Q: What is the starting design, and how does it sit on its target?

A: It is an antibody Fv against the bacterial hydrogenase maturation factor HypA.

Target: MHEIGLCEGVVETVLRRAAGRPVRRIRLRAGVRHAIVPESMSQAFALVAAGTEAASATVDLVTVPARLRCETCGAEADTVDLLAVCPSCGSDRVRLTGGDELVLESIEYRAG

Starting design: VH: QVQLQQSGAELVKPGASVKLSCTPSGFTFTDFWFQWVKQRPEQGLEWIGRIDPLDGFTKYDPKFQGKATITADTSSNTAYLQLSSLTSEDTAVYYCASEGLSITVSFGLEYWGQGTTVTVSS VL: DIEMTQSPSSLGVSVGEKVTMSCKSSQNLLYRRLRENGLAWYQQKPGQSPKLLIYWVSTRYSGVPDRFTGTGSGTDFTLTISSVKAEDLAVYYCQQYKSDLYTFGAGTKLELK

In silico complex, binder last:
């Protein structure tokens, strides 16, 4: 499962930052190019985090769009659709940049 | 361009305290751990400790417990190292270094400040 | 604490030589979830701050020439420079980040014969 490999890095980052504190919730910003399915990510996180201080944490996934630049008319726009066309002229000659982020935005710890 | 700007050289007397600063630019302050590293003249690198500026959580090498205090101020985007009860053994260059916490970024000490020289003399 | 032992302490070389230096840890550095070992190499030229060369044993940091190669696993690690240039004369440090208490080796000084 694609999300398991990504979650190995996510869980390790969470655990290093938590430093033994129990984790309740994380917020993950993920670029659209990772093609993450939120339910699969939650399942992968639970599997990878098993037996750790993050084992019961919930994962909030925020999708980050890619930047589209039209090579025909020069228009620029954000898109979550990797098969997008230029919104201005309809051309399929577009270049996508960005949307490859995978960033731990926040960690919420359990009240002590 | 990412930079870690450290405070200037310090000449201090034994028994005094000193507080060194490290101010990054070119990245989000809370996306990084800030680490402090000591290097005595013509000697190797010694890791002192680090701070997560998101919540102020610190970790220290046991050798620096009671000697070093690491803090961070998110309003000024500055990390600090305070050294107390200074002796000649504290004469060294002190580096700040940052470690990115983005999942797709390296786990090494990626960016280093220019170093701050502390000289303890009577 | 995980102790890091580097050898040799210094190494005399001629420009164009291949050089190899060793770093050994007192404990295994493997992150099992990542299948990577938590080891980095730094270069420090005289009068300069250290610079990251290699992390995860063998991954070159951005801008590091391909003549620098890291290898190893577990407790035994090696940095190789395939053809030394004058600008490579420096002290090289290994550092483990498997433990939350980071430690450096004592360094290997690379100097001209």
């Amino acid at each position: 499962m694609h999300e398991i490999g990504l979650c190995e890095g996510v869980v390790e980052t969470v655990l290093r930052r938590a430093a033994g504190r129990p984790v309740r919730r994380i917020r993950l910003r993920a670029g659209v190019r990772h093609a993450i399915v939120p339910e699969s990510m939650s399942q992968a996180f639970a599997l990878v985090a098993a037996g750790t201080e993050a084992a019961s944490a919930t994962v909030d996934l925020v999708t980050v769009p890619a930047r589209l630049r039209c090579e025909t008319c020069g228009a620029e726009a954000d898109t979550v659709d990797l098969l997008a066309v230029c919104p201005s002229c309809g051309s399929d000659r577009v270049r996508l940049t960005g949307g490859d982020e995978l960033v731990l935005e926040s960690i919420e710890y359990r009240a002590g | 361009q990412v930079q870690l700007q450290q405070s200037g050289a310090e000449l201090v007397k034994p028994g005094a305290s000193v507080k060194l600063s490290c101010t990054p630019s070119g990245f989000t302050f809370t996306d990084f751990w800030f680490q402090w590293v000591k290097q005595r003249p013509e000697q190797g690198l010694e890791w002192i400790g680090r701070i997560d500026p998101l919540d102020g959580f610190t970790k220290y090498d046991p050798k620096f417990q009671g000697k070093a205090t690491i803090t961070a101020d998110t309003s000024s985007n500055t990390a600090y190292l305070q050294l107390s009860s200074l002796t000649s053994e504290d004469t060294a260059v002190y580096y700040c270094a940052s470690e990115g916490l983005s999942i797709t970024v390296s786990f090494g000490l990626e960016y280093w400040g220019q170093g701050t020289t502390v000289t303890v003399s009577s | 604490d995980i102790e890091m032992t580097q050898s040799p302490s210094s190494l005399g070389v001629s420009v164009g030589e291949k050089v190899t230096m060793s770093c050994k840890s007192s404990q295994n550095l493997l992150y099992r979830r990542l299948r990577e070992n938590g080891l980095a190499w730094y270069q420090q030229k005289p009068g300069q701050s250290p610079k990251l060369l290699i992390y995860w044993v063998s991954t070159r940091y951005s801008g590091v020439p391909d003549r620098f190669t890291g290898t190893g696993s577990g407790t035994d690690f090696t940095l190789t420079i395939s053809s030394v240039k004058a600008e490579d004369l420096a002290v090289y440090y290994c550092q483990q980040y498997k433990s939350d208490l980071y430690t450096f080796g004592a360094g290997t000084k690379l100097e001209l014969k």

All structures and outcomes here come from computation, and none from experiment. Numbering runs sequentially along each chain; antibody residues carry HC or LC, and unprefixed residues are the target's.

The Fv lies across a target helix. LC Arg35 and Arg33 form salt bridges with Glu8 and Glu12, while HC Glu99, Asp52 and Asp55 pair with Arg16, Arg17 and Arg21, respectively. HC Trp33 rests against Arg16 and Arg17, and HC Ile103 sits between the helix and the target strand carrying Leu102.

Q: What happens with HC D55N plus LC Y31I, R33G and R35E?

A: This candidate ranks far lower, and no reliable pose emerges. The mutations remove the charges that pair with Arg21, Glu12 and Glu8, along with the tyrosine ring against Glu12. Putting glutamate near Glu8 may also turn attraction into repulsion.

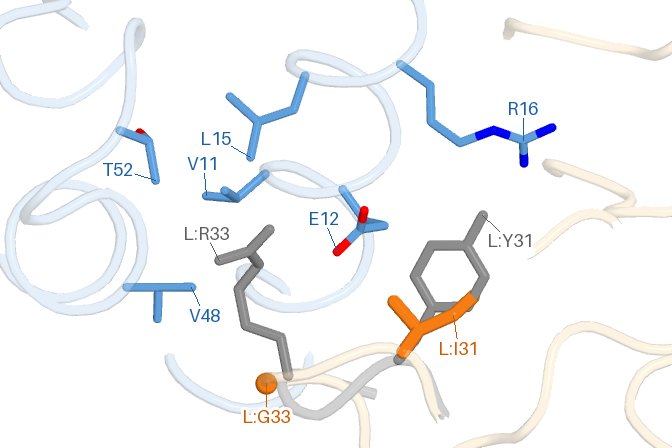
LC R33G and Y31I overlaid on the parent pose near Val11, Glu12 and Arg16, with old side chains gray, new ones orange and target residues blue. In every panel, a dashed line is a polar contact in that particular model; the text follows the consensus of the predictions, so the two can differ.

Q: And HC F57N with LC R33S?

A: The modelled interaction gets much weaker. In the parent sequence, HC Phe57 covers Ala19 and Arg21, and LC Arg33 touches Val11 while pairing with Glu12. Small polar replacements probably do neither job, though the new pose is too uncertain to tell.

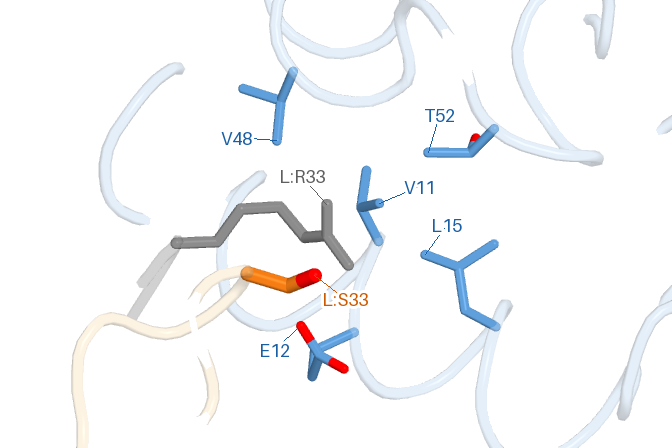
LC R33S overlaid on the parent pose near target Val11 and Glu12.

Q: What about HC T104F and S106M?

A: This pair is predicted to stabilize the complex and becomes the parent sequence. HC Phe104 keeps threonine's contact with Leu102 and adds His34. HC Met106 lies against Glu12 and Arg16, where serine made no lasting contact. Larger nonpolar side chains seem to bury more surface here, although their separate contributions are unknown.

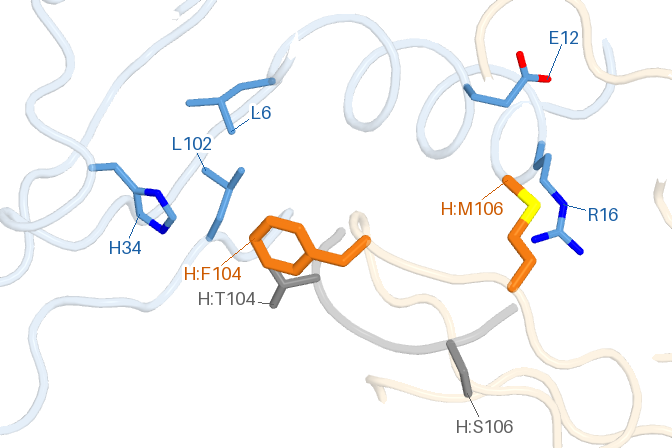
HC T104F and S106M with target Glu12, Arg16, His34 and Leu102.

Q: How do HC T30Y and F57T fare with LC R33L and L34A?

A: They are far inferior by the score. HC position 30 loses its backbone hydrogen bond to Arg17, and position 57 lets go of Ala19 and Arg21. LC Leu33 reaches Val48, and both new LC residues hydrogen-bond to Glu12 through their backbones, but that apparently cannot offset the lost salt bridge and packing.

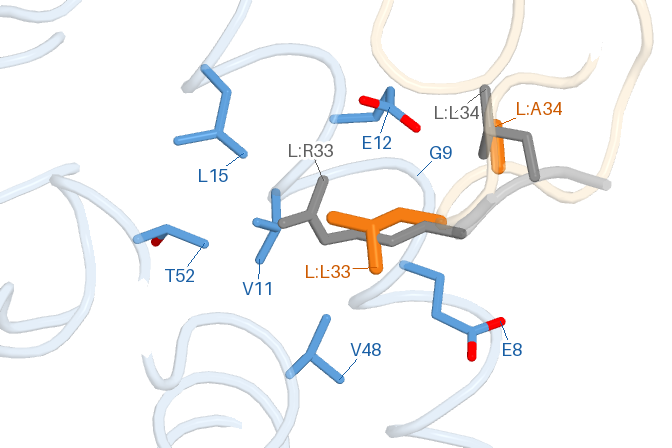
LC R33L and L34A with target Val11, Glu12 and Val48.

Q: Suppose HC T30V, F104Y and M106G are combined with LC Y31G?

A: The candidate ranks much lower and has no dependable pose. The glycines strip away two side chains that cover Glu12 and Arg16, a plausible cause. The cost of HC Val30, or of a hydroxyl near His34 and Leu102, cannot be separated out.

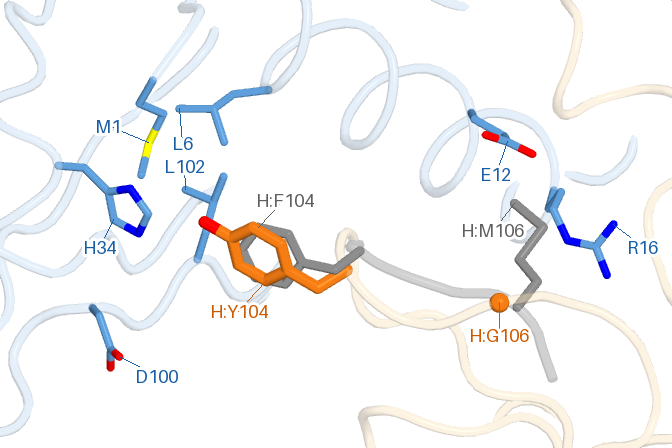
HC F104Y and M106G with target Glu12, Arg16, His34 and Leu102.

Q: What comes of HC L101F with LC R33K, R35G and D100G?

A: They are predicted to destabilize the complex greatly, leaving its geometry uncertain. Lysine keeps the charge facing Glu12, but LC Gly35 cannot pair with Glu8. HC Leu101 rests on Arg17 in the parent sequence, where a ring may fit poorly; LC Asp100 only grazes Ala19.

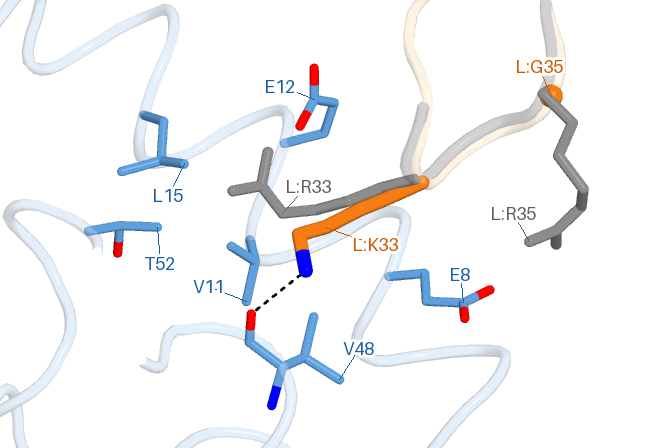
LC R33K and R35G with target Glu8, Val11 and Glu12.

Q: And HC D52Y together with LC Y31G?

A: The modelled interaction becomes far weaker, with no trustworthy pose. Tyrosine cannot reproduce HC Asp52's salt bridge to Arg17, and glycine removes the LC ring from Glu12 and Arg16. Either loss could be responsible.

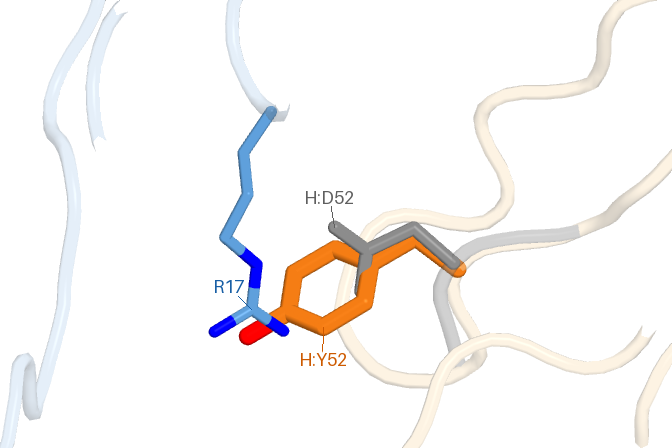
HC D52Y overlaid on the parent pose beside target Arg17.

Q: What do HC L54R, F57Y and I103W do alongside LC Y102L?

A: This candidate ranks lower. HC Ile103 touches Gly9, Val10, Thr13 and strand residues 102 to 104; tryptophan keeps only Gly9 and Leu102, suggesting it is too bulky for the groove. LC Leu102 gives up tyrosine's hydrogen bond to Arg16. HC Tyr57 preserves the ring's packing, and position 54 remains peripheral.

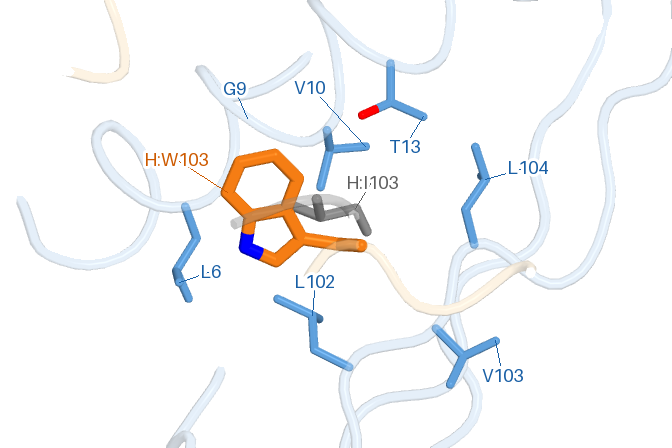
HC I103W with target Gly9, Val10, Thr13 and Leu102.

Q: How about HC F57Y, I103V and F107G with LC Y102M?

A: The combination is superior by the score and is carried forward as the parent sequence. HC Tyr57 still covers Ala19 and Arg21 and adds a hydrogen bond to Ala19's backbone. HC Val103 fits against Gly9, Val10, Thr13 and Leu102, with a backbone hydrogen bond to that last residue. HC Gly107 replaces a ring that no longer makes steady contact, and LC Met102 only brushes Arg16.

HC Asp52 loses its bridge to Arg17 and now leans on Arg21. No single mutation can take the credit, especially as F57Y also appears in the preceding, lower-ranked candidate.

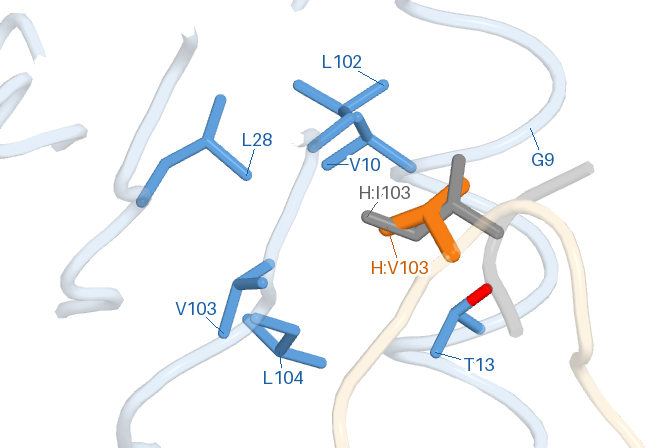
HC I103V with target Gly9, Val10, Thr13 and Leu102.

Q: What follows from HC W33H, L54M, Y57R and M106N?

A: The ranking drops sharply, and the pose is unresolved. These mutations replace the packing of HC Trp33 on Arg16 and Arg17, HC Leu54 on Tyr109, HC Tyr57 on Ala19 and Arg21, and HC Met106 on the helix. The new arginine may also repel Arg21.

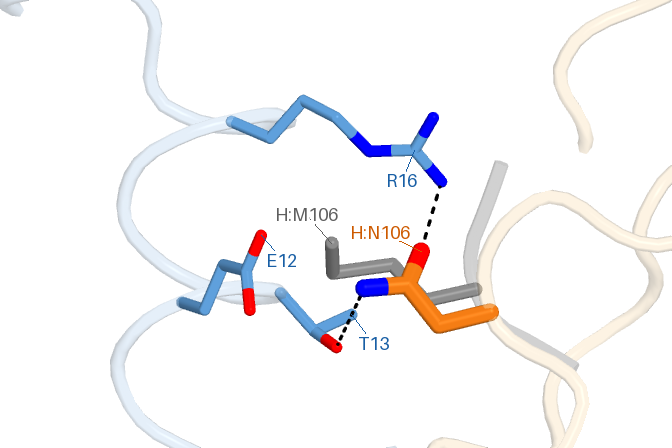
HC M106N with target Glu12, Thr13 and Arg16.

Q: And HC F34W with V105R?

A: By the score, this pair is greatly inferior. Neither position holds a steady target contact before or after, so direct contacts do not explain it. HC Asp52 regains its bridge to Arg17, which hints at an indirect shift in the loops.

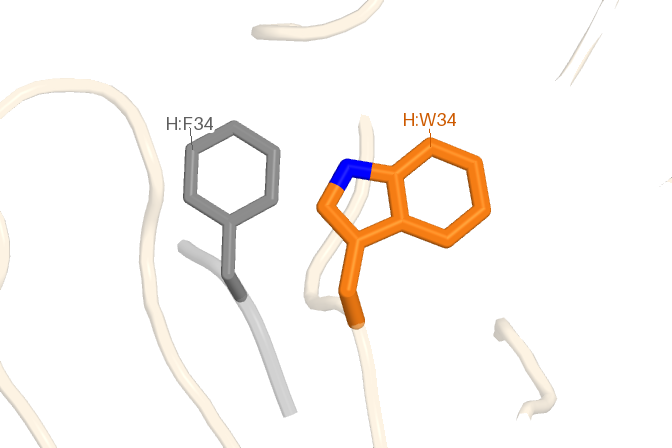
HC F34W, with no target residue near enough to draw.

Q: What about HC D31E and G107I with LC R33I and L34F?

A: The modelled interaction is much weaker. LC Ile33 adds Val11 and Val48 contacts but forfeits the Glu12 salt bridge, while LC Phe34 trades Glu8 for Gly9. HC Glu31 touches Val103, and HC Ile107 finds no stable partner. The HC Asp52 bridge to Arg21 also goes, so new packing seems a poor exchange for these charge pairs.

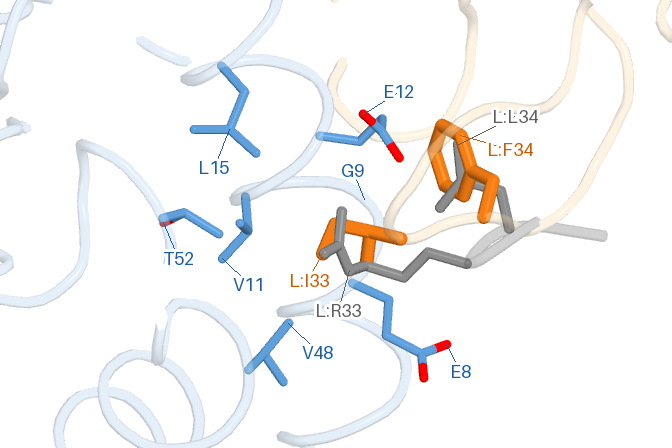
LC R33I and L34F with target Glu8, Gly9, Glu12 and Val48.

Q: How does HC W33L with V105R turn out?

A: A large destabilization of the complex is predicted. Leucine keeps the Arg16 contact but misses Arg17, whereas tryptophan's broad ring spans both. HC Arg105 again makes no steady contact, and because it appears in another much poorer candidate, W33L may not be the only cause.

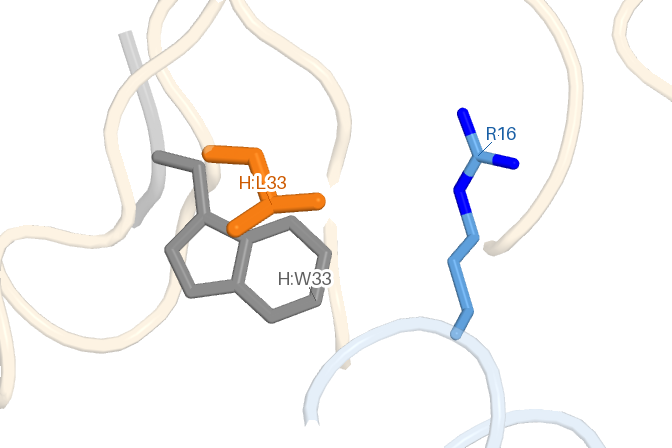
HC W33L beside target Arg16, with the old binder overlaid on the new pose.

Q: And HC L54E with LC V57A?

A: The candidate ranks below the parent sequence. HC Leu54 lies against Tyr109, while glutamate merely grazes Ile107, and HC Tyr57 loses its hydrogen bond to Ala19. A charged side chain probably suits that aromatic neighbor less well. LC position 57 has no steady target contact either way.

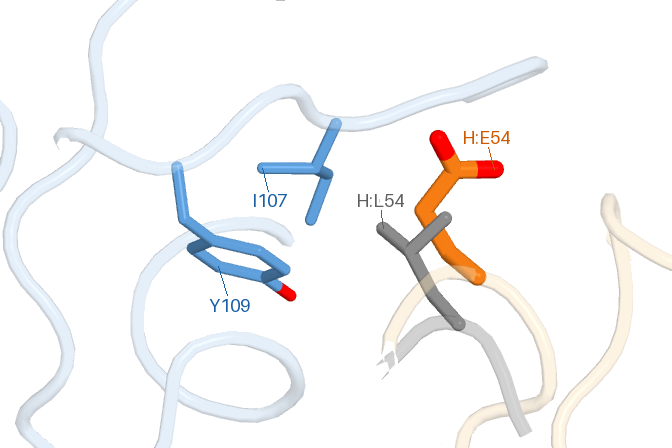
HC L54E with target Ile107 and Tyr109.

Q: What happens with HC W33E and LC R33E?

A: They rank far lower, and no convincing pose forms. Glutamate might complement Arg16 and Arg17, but it lacks the HC tryptophan's flat surface. On the LC, it puts a negative charge beside Glu8 and Glu12, where repulsion is likely.

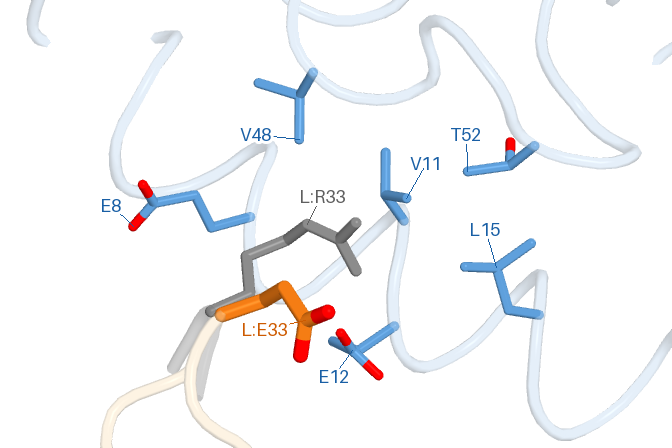
LC R33E overlaid on the parent pose near target Glu8 and Glu12.

Q: Which design is best overall?

A: The one carrying HC F57Y, I103V, T104F, S106M and F107G with LC Y102M. It ranks far higher than the start, with moderate confidence in its predicted interface.

Final design: VH: QVQLQQSGAELVKPGASVKLSCTPSGFTFTDFWFQWVKQRPEQGLEWIGRIDPLDGYTKYDPKFQGKATITADTSSNTAYLQLSSLTSEDTAVYYCASEGLSVFVMGGLEYWGQGTTVTVSS VL: DIEMTQSPSSLGVSVGEKVTMSCKSSQNLLYRRLRENGLAWYQQKPGQSPKLLIYWVSTRYSGVPDRFTGTGSGTDFTLTISSVKAEDLAVYYCQQYKSDLMTFGAGTKLELK

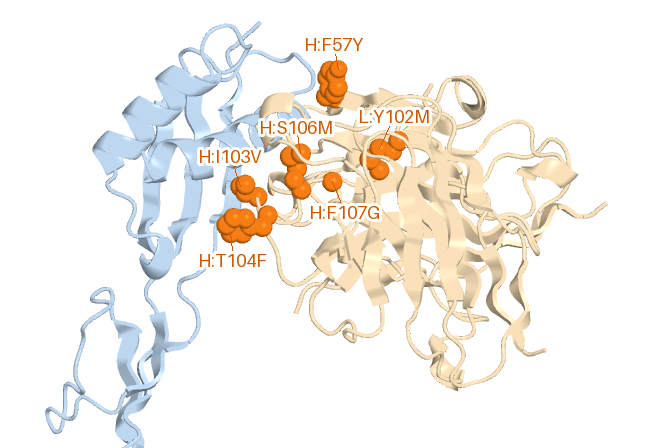
The final complex, with the target pale blue, the binder pale orange and side chains that differ from the start as orange spheres.

Q: What does this target want from a binder?

A: The predictions favor a compact branched side chain at HC 103, between helix and strand, with phenylalanine at HC 104 against Leu6, His34 and Leu102, and methionine at HC 106 along the helix. They favor rings at HC 33 over Arg16 and Arg17, HC 57 over Ala19 and Arg21, and LC 31 over Glu12, plus leucine at HC 54 beside Tyr109.

Charges should complement the target: LC Arg33 for Glu12, HC Glu99 for Arg16, and HC Asp52 and Asp55 for Arg21. The predictions disfavor replacing LC Arg33 or HC Trp33, shrinking the contacting rings, putting tryptophan at HC 103, and adding charge at HC 54 or 105. Since every candidate combines mutations, each preference for a single position remains an inference.